The target is D-aminoacyl-tRNA deacylase, an enzyme that removes D-amino acids from mischarged tRNAs. Its binding site here comprises an exposed strand edge, a neighbouring hydrophobic surface and a second strand near the end of the chain.

Target sequence: MRVVIQRVNHAQVDIDGKTVGNIGKGFLLLVGIKNGDDLSVIKKAADKIAKMRIFEDEEGKTNLSLKDVNGEILSVSQFTLMANTKKGNRPSFVEAMRPPMSKELWEDFNKELENDGFHVETGEFGADMKVSLENDGPFTIVLDL

Starting minibinder, 63 residues: GYSWSLELKAPSASPEAEEAAFRLFKRDLKAMLRKPNGEPPESKGKNDLRALVAEMDADDPNQ

Predicted starting complex, target first:
């Protein structure tokens, strides 16, 4: 599993010119599911994201979590994050988990984040999407599990 | 901060369409490495984006 965690002041997903997901301050998550991922990996990823201290306090130190800032989550499935480029060859997507299981695990991941107490908005799995955001920083974390 | 946009394409059975989706995503991530004026960001915080783009550029561009 790979998650790109992007701090945002605002983010939204548009499909066919219509906004389907919209948040203020928080995280844009770009989520890739790979073969072999399961509920254990999903729960670990959600727990790490919930506890991550990457927001600045009044002294400018990254001591605050997403919960401490009342942050929201926009979760977007992105299969190309599972591209295999390790051998210097053109990208291979054989390790990307295929639907319907990849969709189900992504939905399970979003539910784990909701269970952690966050407001979660989503893109649409398998759609062409336009994601628009204002970065906060920028500040980007890549979580590989 | 700055405004960014990403154009994400649906999965396809075609390997060519999947490669095109990857190239489009990489293009947009590369644009996020720069301010709108082309200068690097002034951020001092953690930024894994540069390392991710470098990994994505690990294709063999030479013959």

The binder's strand pairs with target M129 to N135 through backbone hydrogen bonds. Its first helix covers target F79, T80, L81 and F93, while its second helix follows target F139 to V142. Each candidate applies one or more swaps to the incumbent, the best design so far. All structures and binding outcomes described here come from computation, not measurement.

## Candidate 1: D59L

D59L, at the end of the binder's second helix, is predicted to improve binding. The aspartate only grazes the target, whereas leucine settles against target A83, N84 and T85. Binder D60 gains contact with target P91, and binder E55 loses a hydrogen bond to target T85. This patch plausibly prefers a modest, uncharged side chain to a carboxylate. The swap is carried forward.

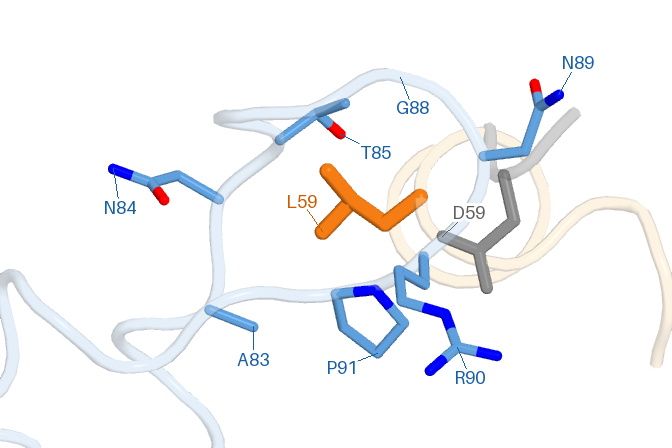
D59L is shown with the old side chain gray, the new one orange and target residues, including A83, N84 and T85, blue. Throughout, dashed lines are the polar contacts of just the one model drawn; the description keeps to bonds found in a majority of the models.

## Candidate 2: S3R+E18W

S3R+E18W gives a poorer predicted binder and is set aside. On the binder's strand, arginine remains as peripheral as serine. In the first helix, tryptophan keeps the glutamate's contacts with target F79 and F93 but lies against target R98 without the salt bridge. Binder K9 also loses its salt bridge to target D128. The bulky indole may disturb the fit, although this pair cannot separate the swaps.

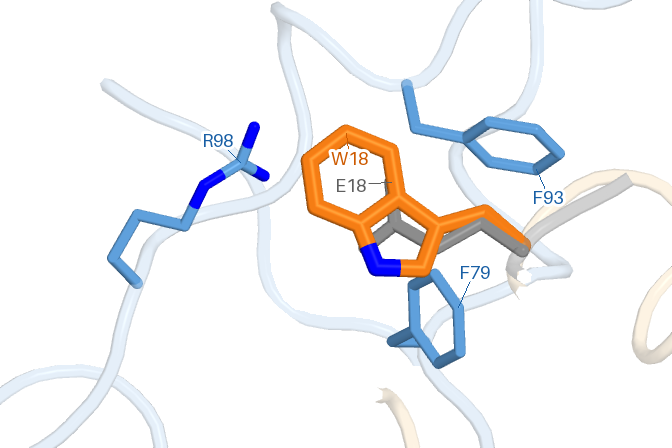
E18W is shown beside target F79, F93 and R98.

## Candidate 3: L6F+A10Q

With L6F+A10Q, predicted affinity decreases sharply, and the incumbent stands. Binder L6 projects from the strand onto target L30 and V131; phenylalanine keeps both and also reaches target L28. Glutamine retains the alanine's contacts with the target loop from G126 to D128, while binder G1 loses a backbone hydrogen bond to target N135. These small changes hardly explain so large a drop, though either larger side chain might cause crowding.

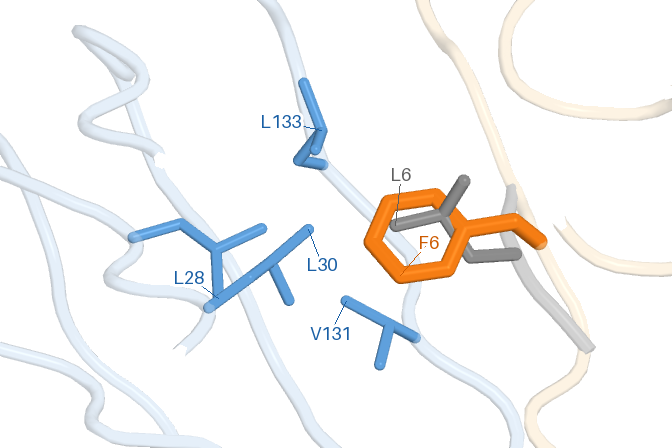
L6F is shown among target L28, L30, V131 and L133.

## Candidate 4: L59W

L59W is predicted to impair binding. Of the leucine's partners, target A83, N84 and T85, tryptophan keeps only T85. Binder E19 and D60 also lose contact with target R90 and P91, respectively. The ring is probably too large to sit where leucine does, suggesting that hydrophobicity alone is insufficient here. Leucine stays.

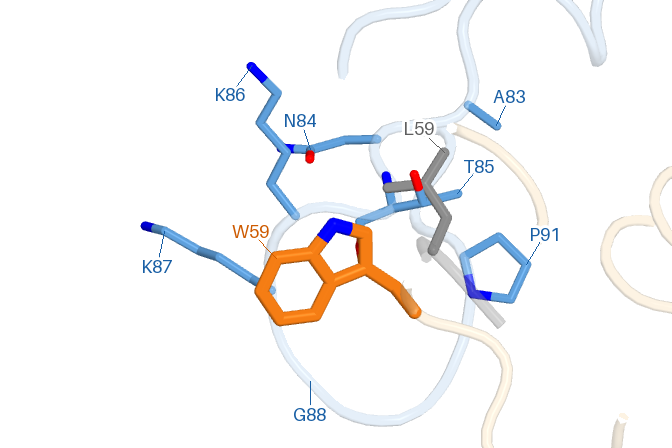
L59W is shown with target A83 to G88 and P91.

## Candidate 5: E7S+L59K

For E7S+L59K, the predicted effect is negative, and neither swap is kept. Binder strand position 7 makes little contact as either glutamate or serine. Lysine at position 59 behaves much like tryptophan, retaining target T85 but leaving A83 and N84, and binder D60 again parts from target P91. That resemblance makes the long, charged lysine the likelier cause.

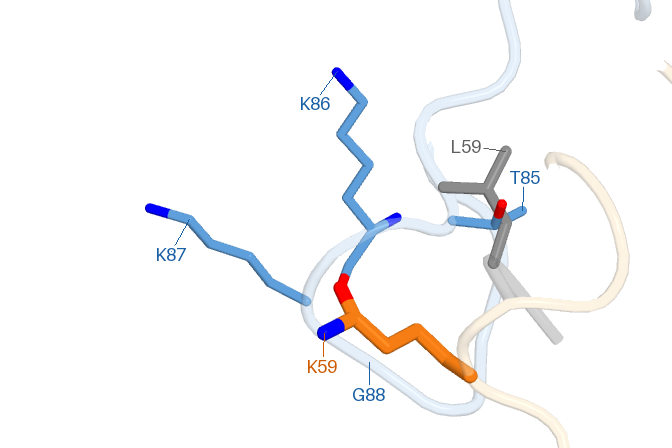
L59K is shown near target T85 to G88, with the old binder laid onto the new pose.

## Candidate 6: L8F+K46A

L8F+K46A leaves predicted affinity about the same and is not adopted. On the binder's strand, phenylalanine adds target L30, V76 and M129 to the leucine's contact with V131. In the second helix, alanine gives up the lysine's contacts with target F139 and I141, while binder G45 gains a backbone hydrogen bond to target T140. Gains and losses may cancel, or both swaps may matter little.

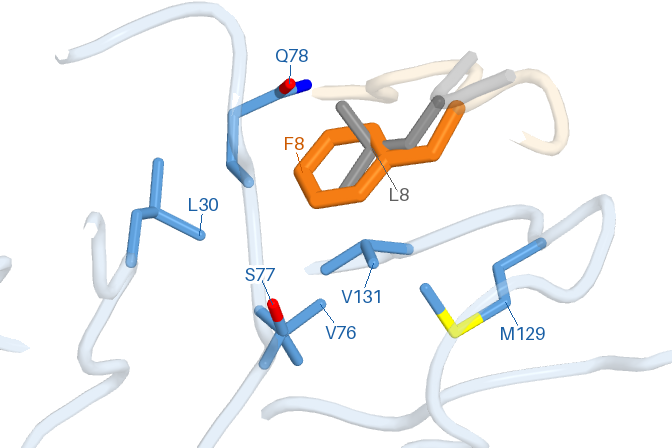
L8F is shown with target L30, V76, M129 and V131.

## Candidate 7: F22V+P41L

F22V+P41L is predicted to be harmful, so the incumbent remains. Binder F22 spreads from the first helix across target T80, A83, P91 and F93, but valine reaches only T80 and F93. In the binder's loop, leucine meets target P138 as proline does. Binder K9 and E18 also lose their salt bridges to the target. Reduced coverage of this largely nonpolar surface is a reasonable explanation, though F22V is not tested alone.

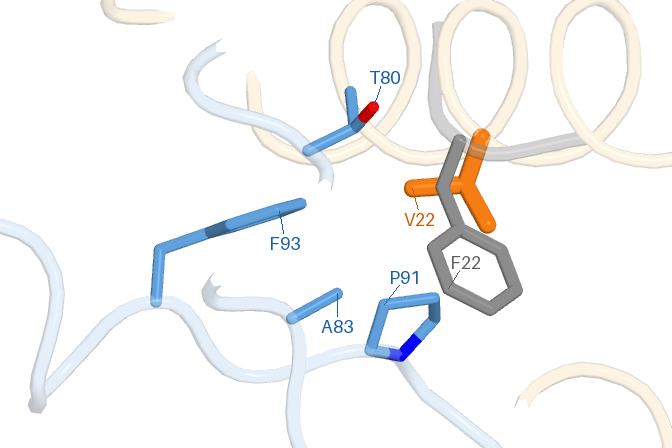
F22V is shown against target T80, A83, P91 and F93.

## Candidate 8: Y2R+L49F

Y2R+L49F yields a far poorer predicted binder and is discarded. Near the start of the strand, arginine preserves backbone pairing with target N135 but loses the tyrosine's additional hydrogen bond and its packing against target N135 and P138. Binder W4 loses those same neighbours. In the second helix, phenylalanine contacts target T140 just as leucine does. The strand's end may be loosening, but strain from the larger residue at binder position 49 could also contribute.

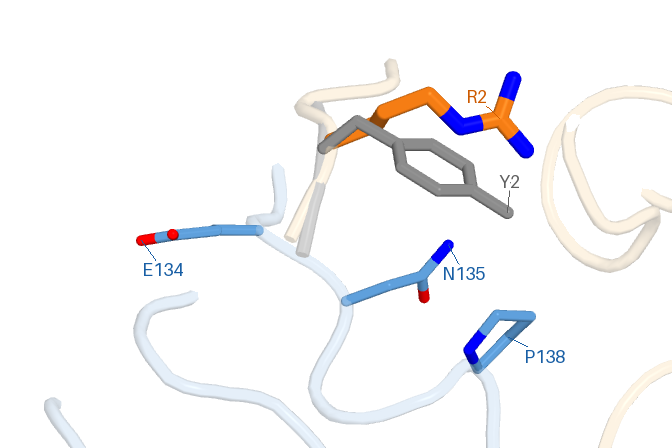
Y2R is shown alongside target E134, N135 and P138.

## Candidate 9: W4Y+E18N

With W4Y+E18N, predicted affinity increases, and both swaps enter the incumbent. Tyrosine holds the strand's contacts with target L133 and N135 but gives up the tryptophan's reach to Q6 and P138; binder M32 now meets target Q6. Asparagine stays against target F79 and F93 without the salt bridge to R98. The bridge from binder K9 to target D128 also disappears, so neither ion pair seems essential. Smaller side chains may ease the fit, but the credit cannot be divided.

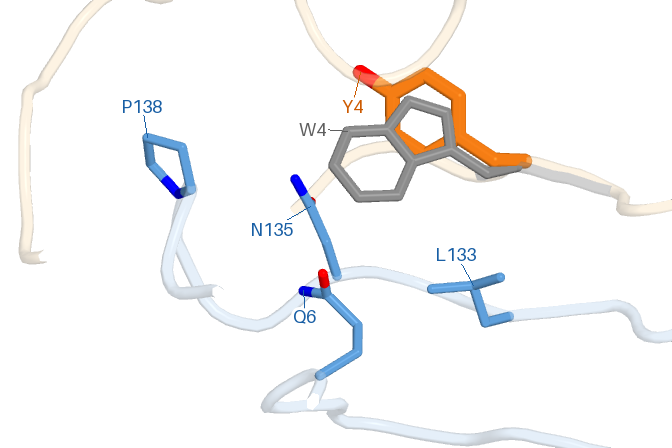
W4Y is shown with target Q6, L133, N135 and P138.

## Candidate 10: S5I

S5I is predicted to be harmless but brings no clear benefit, so serine stays. On the binder's strand, serine skims target K130 to S132, whereas isoleucine rests against K130. Binder L6 meanwhile loses side-chain contact with target V131, which might offset the gain.

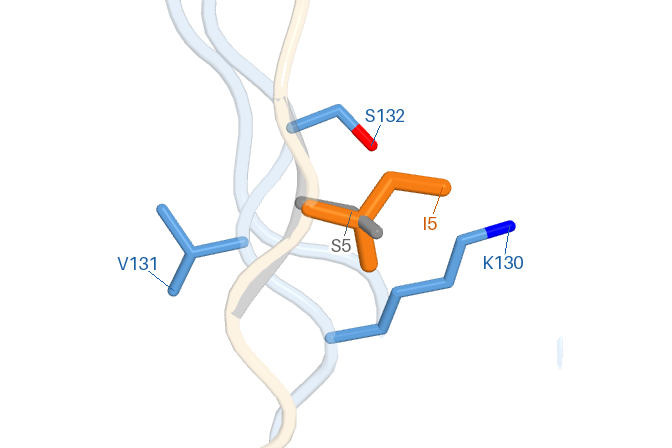
S5I is shown opposite target K130, V131 and S132.

## Candidate 11: S5T

For S5T, the predicted effect is neutral, and the incumbent is retained. Threonine, a branched residue well suited to strands, also reaches target K130, this time with no loss elsewhere. The simpler reading of both candidates is that touching this lysine contributes little.

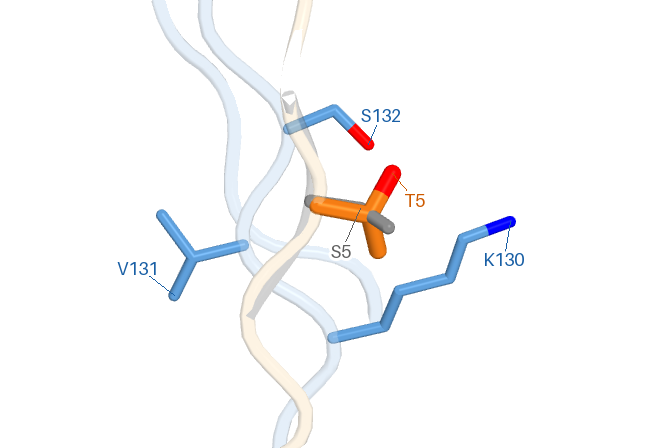
S5T is shown beside target K130, V131 and S132.

## Candidate 12: Y2F+S5V

Y2F+S5V is a comparable predicted binder and is not carried forward. Phenylalanine preserves the tyrosine's backbone hydrogen bonds with target N135, suggesting that the hydroxyl is dispensable. Valine repeats the isoleucine pattern, gaining target K130 as binder L6 loses its packing against target V131.

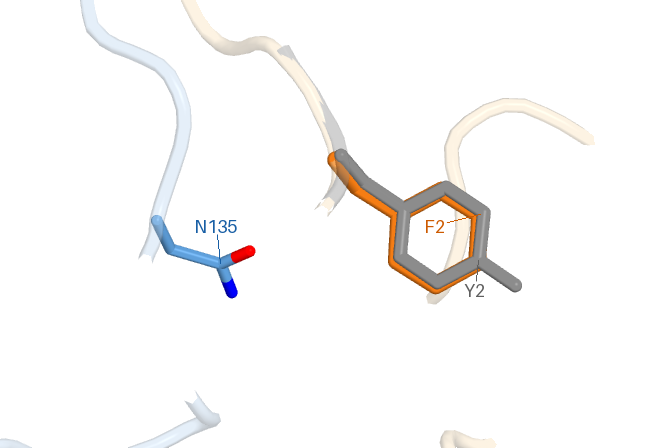
Y2F is shown next to target N135.

## Candidate 13: S3R

S3R alone leaves predicted binding essentially unchanged, and serine is kept. The longer side chain extends from the strand to target E134, but no salt bridge appears despite the opposite charges. This points to E18W as the liability in candidate 2, with the caveat that the incumbent has since changed.

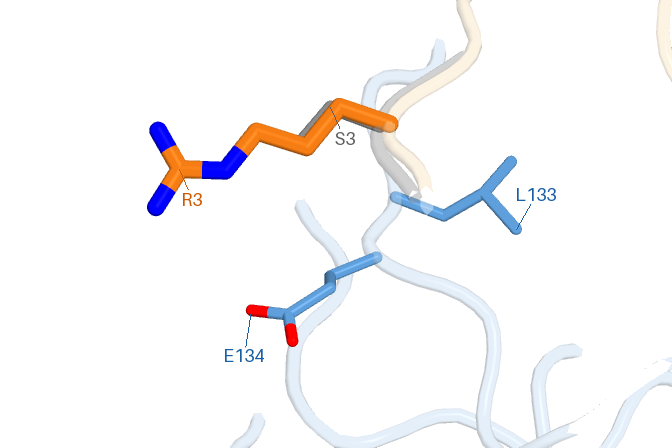
S3R is shown with target L133 and E134.

## Candidate 14: L8M

L8M has no appreciable effect on predicted affinity and is not adopted. Methionine keeps the leucine's strand pairing and its contacts with target M129 and V131, and extends to target L30, V76 and Q78. As with phenylalanine, this pocket seems to accept a longer hydrophobic side chain without rewarding it.

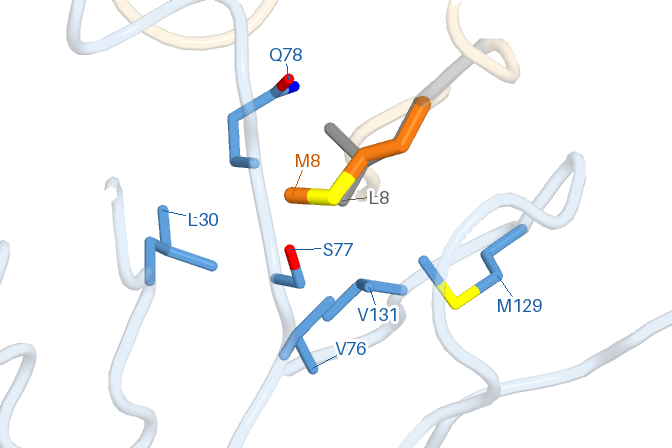
L8M is shown among target L30, V76, Q78, M129 and V131.

## Candidate 15: P41I+K46L

P41I+K46L is predicted to be helpful and becomes the incumbent. Isoleucine maintains the binder loop's contact with target P138, and leucine joins it there, leaving the lysine's partners, target F139 and I141. The backbone hydrogen bond to target T140 shifts from binder D48 to G45. Aliphatic side chains around the target's proline ring may explain the gain, since the G45 bond also appears in candidate 6 without net benefit. Neither swap is tested alone.

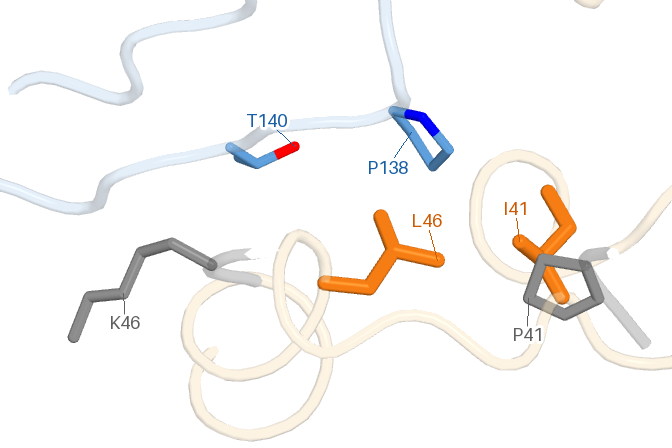
P41I and K46L are shown near target P138 and T140, with the old binder laid onto the new pose.

## Candidate 16: E19I+A21S

With E19I+A21S, both in the first helix, predicted affinity holds roughly steady, and the incumbent stands. Isoleucine trades the glutamate's salt bridge to target R90 for nonpolar contact with R90 and P91. Serine has less contact with target F79 than alanine does. Neither original interaction appears indispensable, although compensation between the swaps is possible.

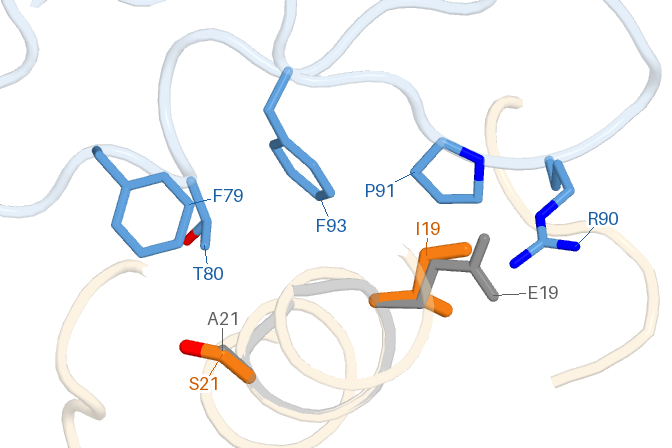
E19I and A21S are shown with target F79, T80, R90, P91 and F93.

## Candidate 17: Y4R+N62D

Y4R+N62D is predicted to be neutral and is not retained. Arginine preserves the tyrosine's backbone pairing and side-chain contact with target L133 but loses target N135. In the binder's tail, position 62 stays at the fringe of target N89 with either residue. An aromatic ring thus seems optional at binder position 4, perhaps because the arginine's aliphatic stem can substitute.

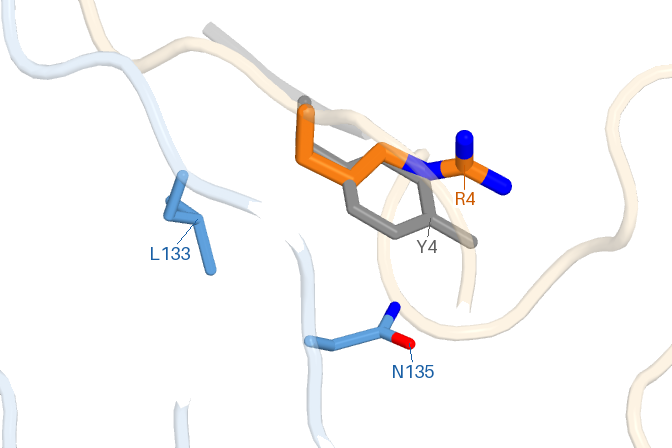
Y4R is shown beside target L133 and N135.

## Candidate 18: S5V+L59A

S5V+L59A makes little difference to predicted binding, so the incumbent stays. Valine again reaches target K130, while alanine loses the leucine's contacts with target A83 and N84. Because swaps at binder position 5 otherwise appear neutral, the benefit of D59L may owe more to removing aspartate than to adding leucine contacts.

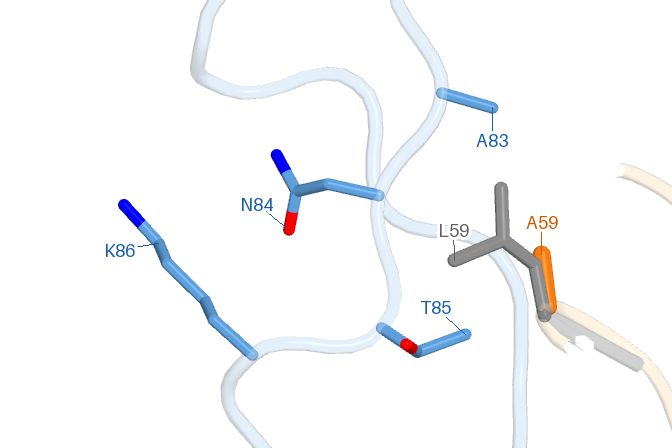
L59A is shown with target A83, N84, T85 and K86.

## What the predictions favor

The best design overall carries W4Y+E18N+P41I+K46L+D59L. It is a far better predicted binder than the start, and its interface is modelled with confidence.

Final sequence: GYSYSLELKAPSASPEANEAAFRLFKRDLKAMLRKPNGEPIESKGLNDLRALVAEMDALDPNQ

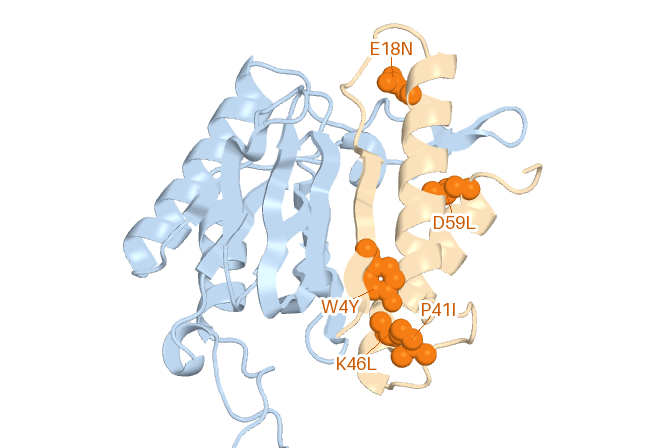
The final complex is shown with the target pale blue, the binder pale orange and the side chains that differ from the start as orange spheres.

The predictions favor a binder strand whose positions 2, 4, 6 and 8 pair with target N135, L133, V131 and M129. Tyrosine or phenylalanine suits position 2, tyrosine or arginine position 4, and leucine position 6, while position 8 accepts leucine, methionine or phenylalanine. Extra contact from binder positions 3 and 5 brings no evident return.

In the first helix, the favored design places binder F22 over target P91 and F93, with a compact residue at position 18. Binder F25 and the second helix's D48, L52 and E55 also support the modelled interface but are never varied. The predictions further favor aliphatic residues at binder positions 41 and 46, taken together, around target P138, and a small or medium nonpolar residue at binder position 59.

They disfavor charge or a large ring at binder position 59 and, probably, tryptophan at 18 or a small side chain at 22. The largest predicted losses accompany L6F+A10Q and Y2R+L49F, so both pairs are best avoided, although the responsible swap in each remains unresolved.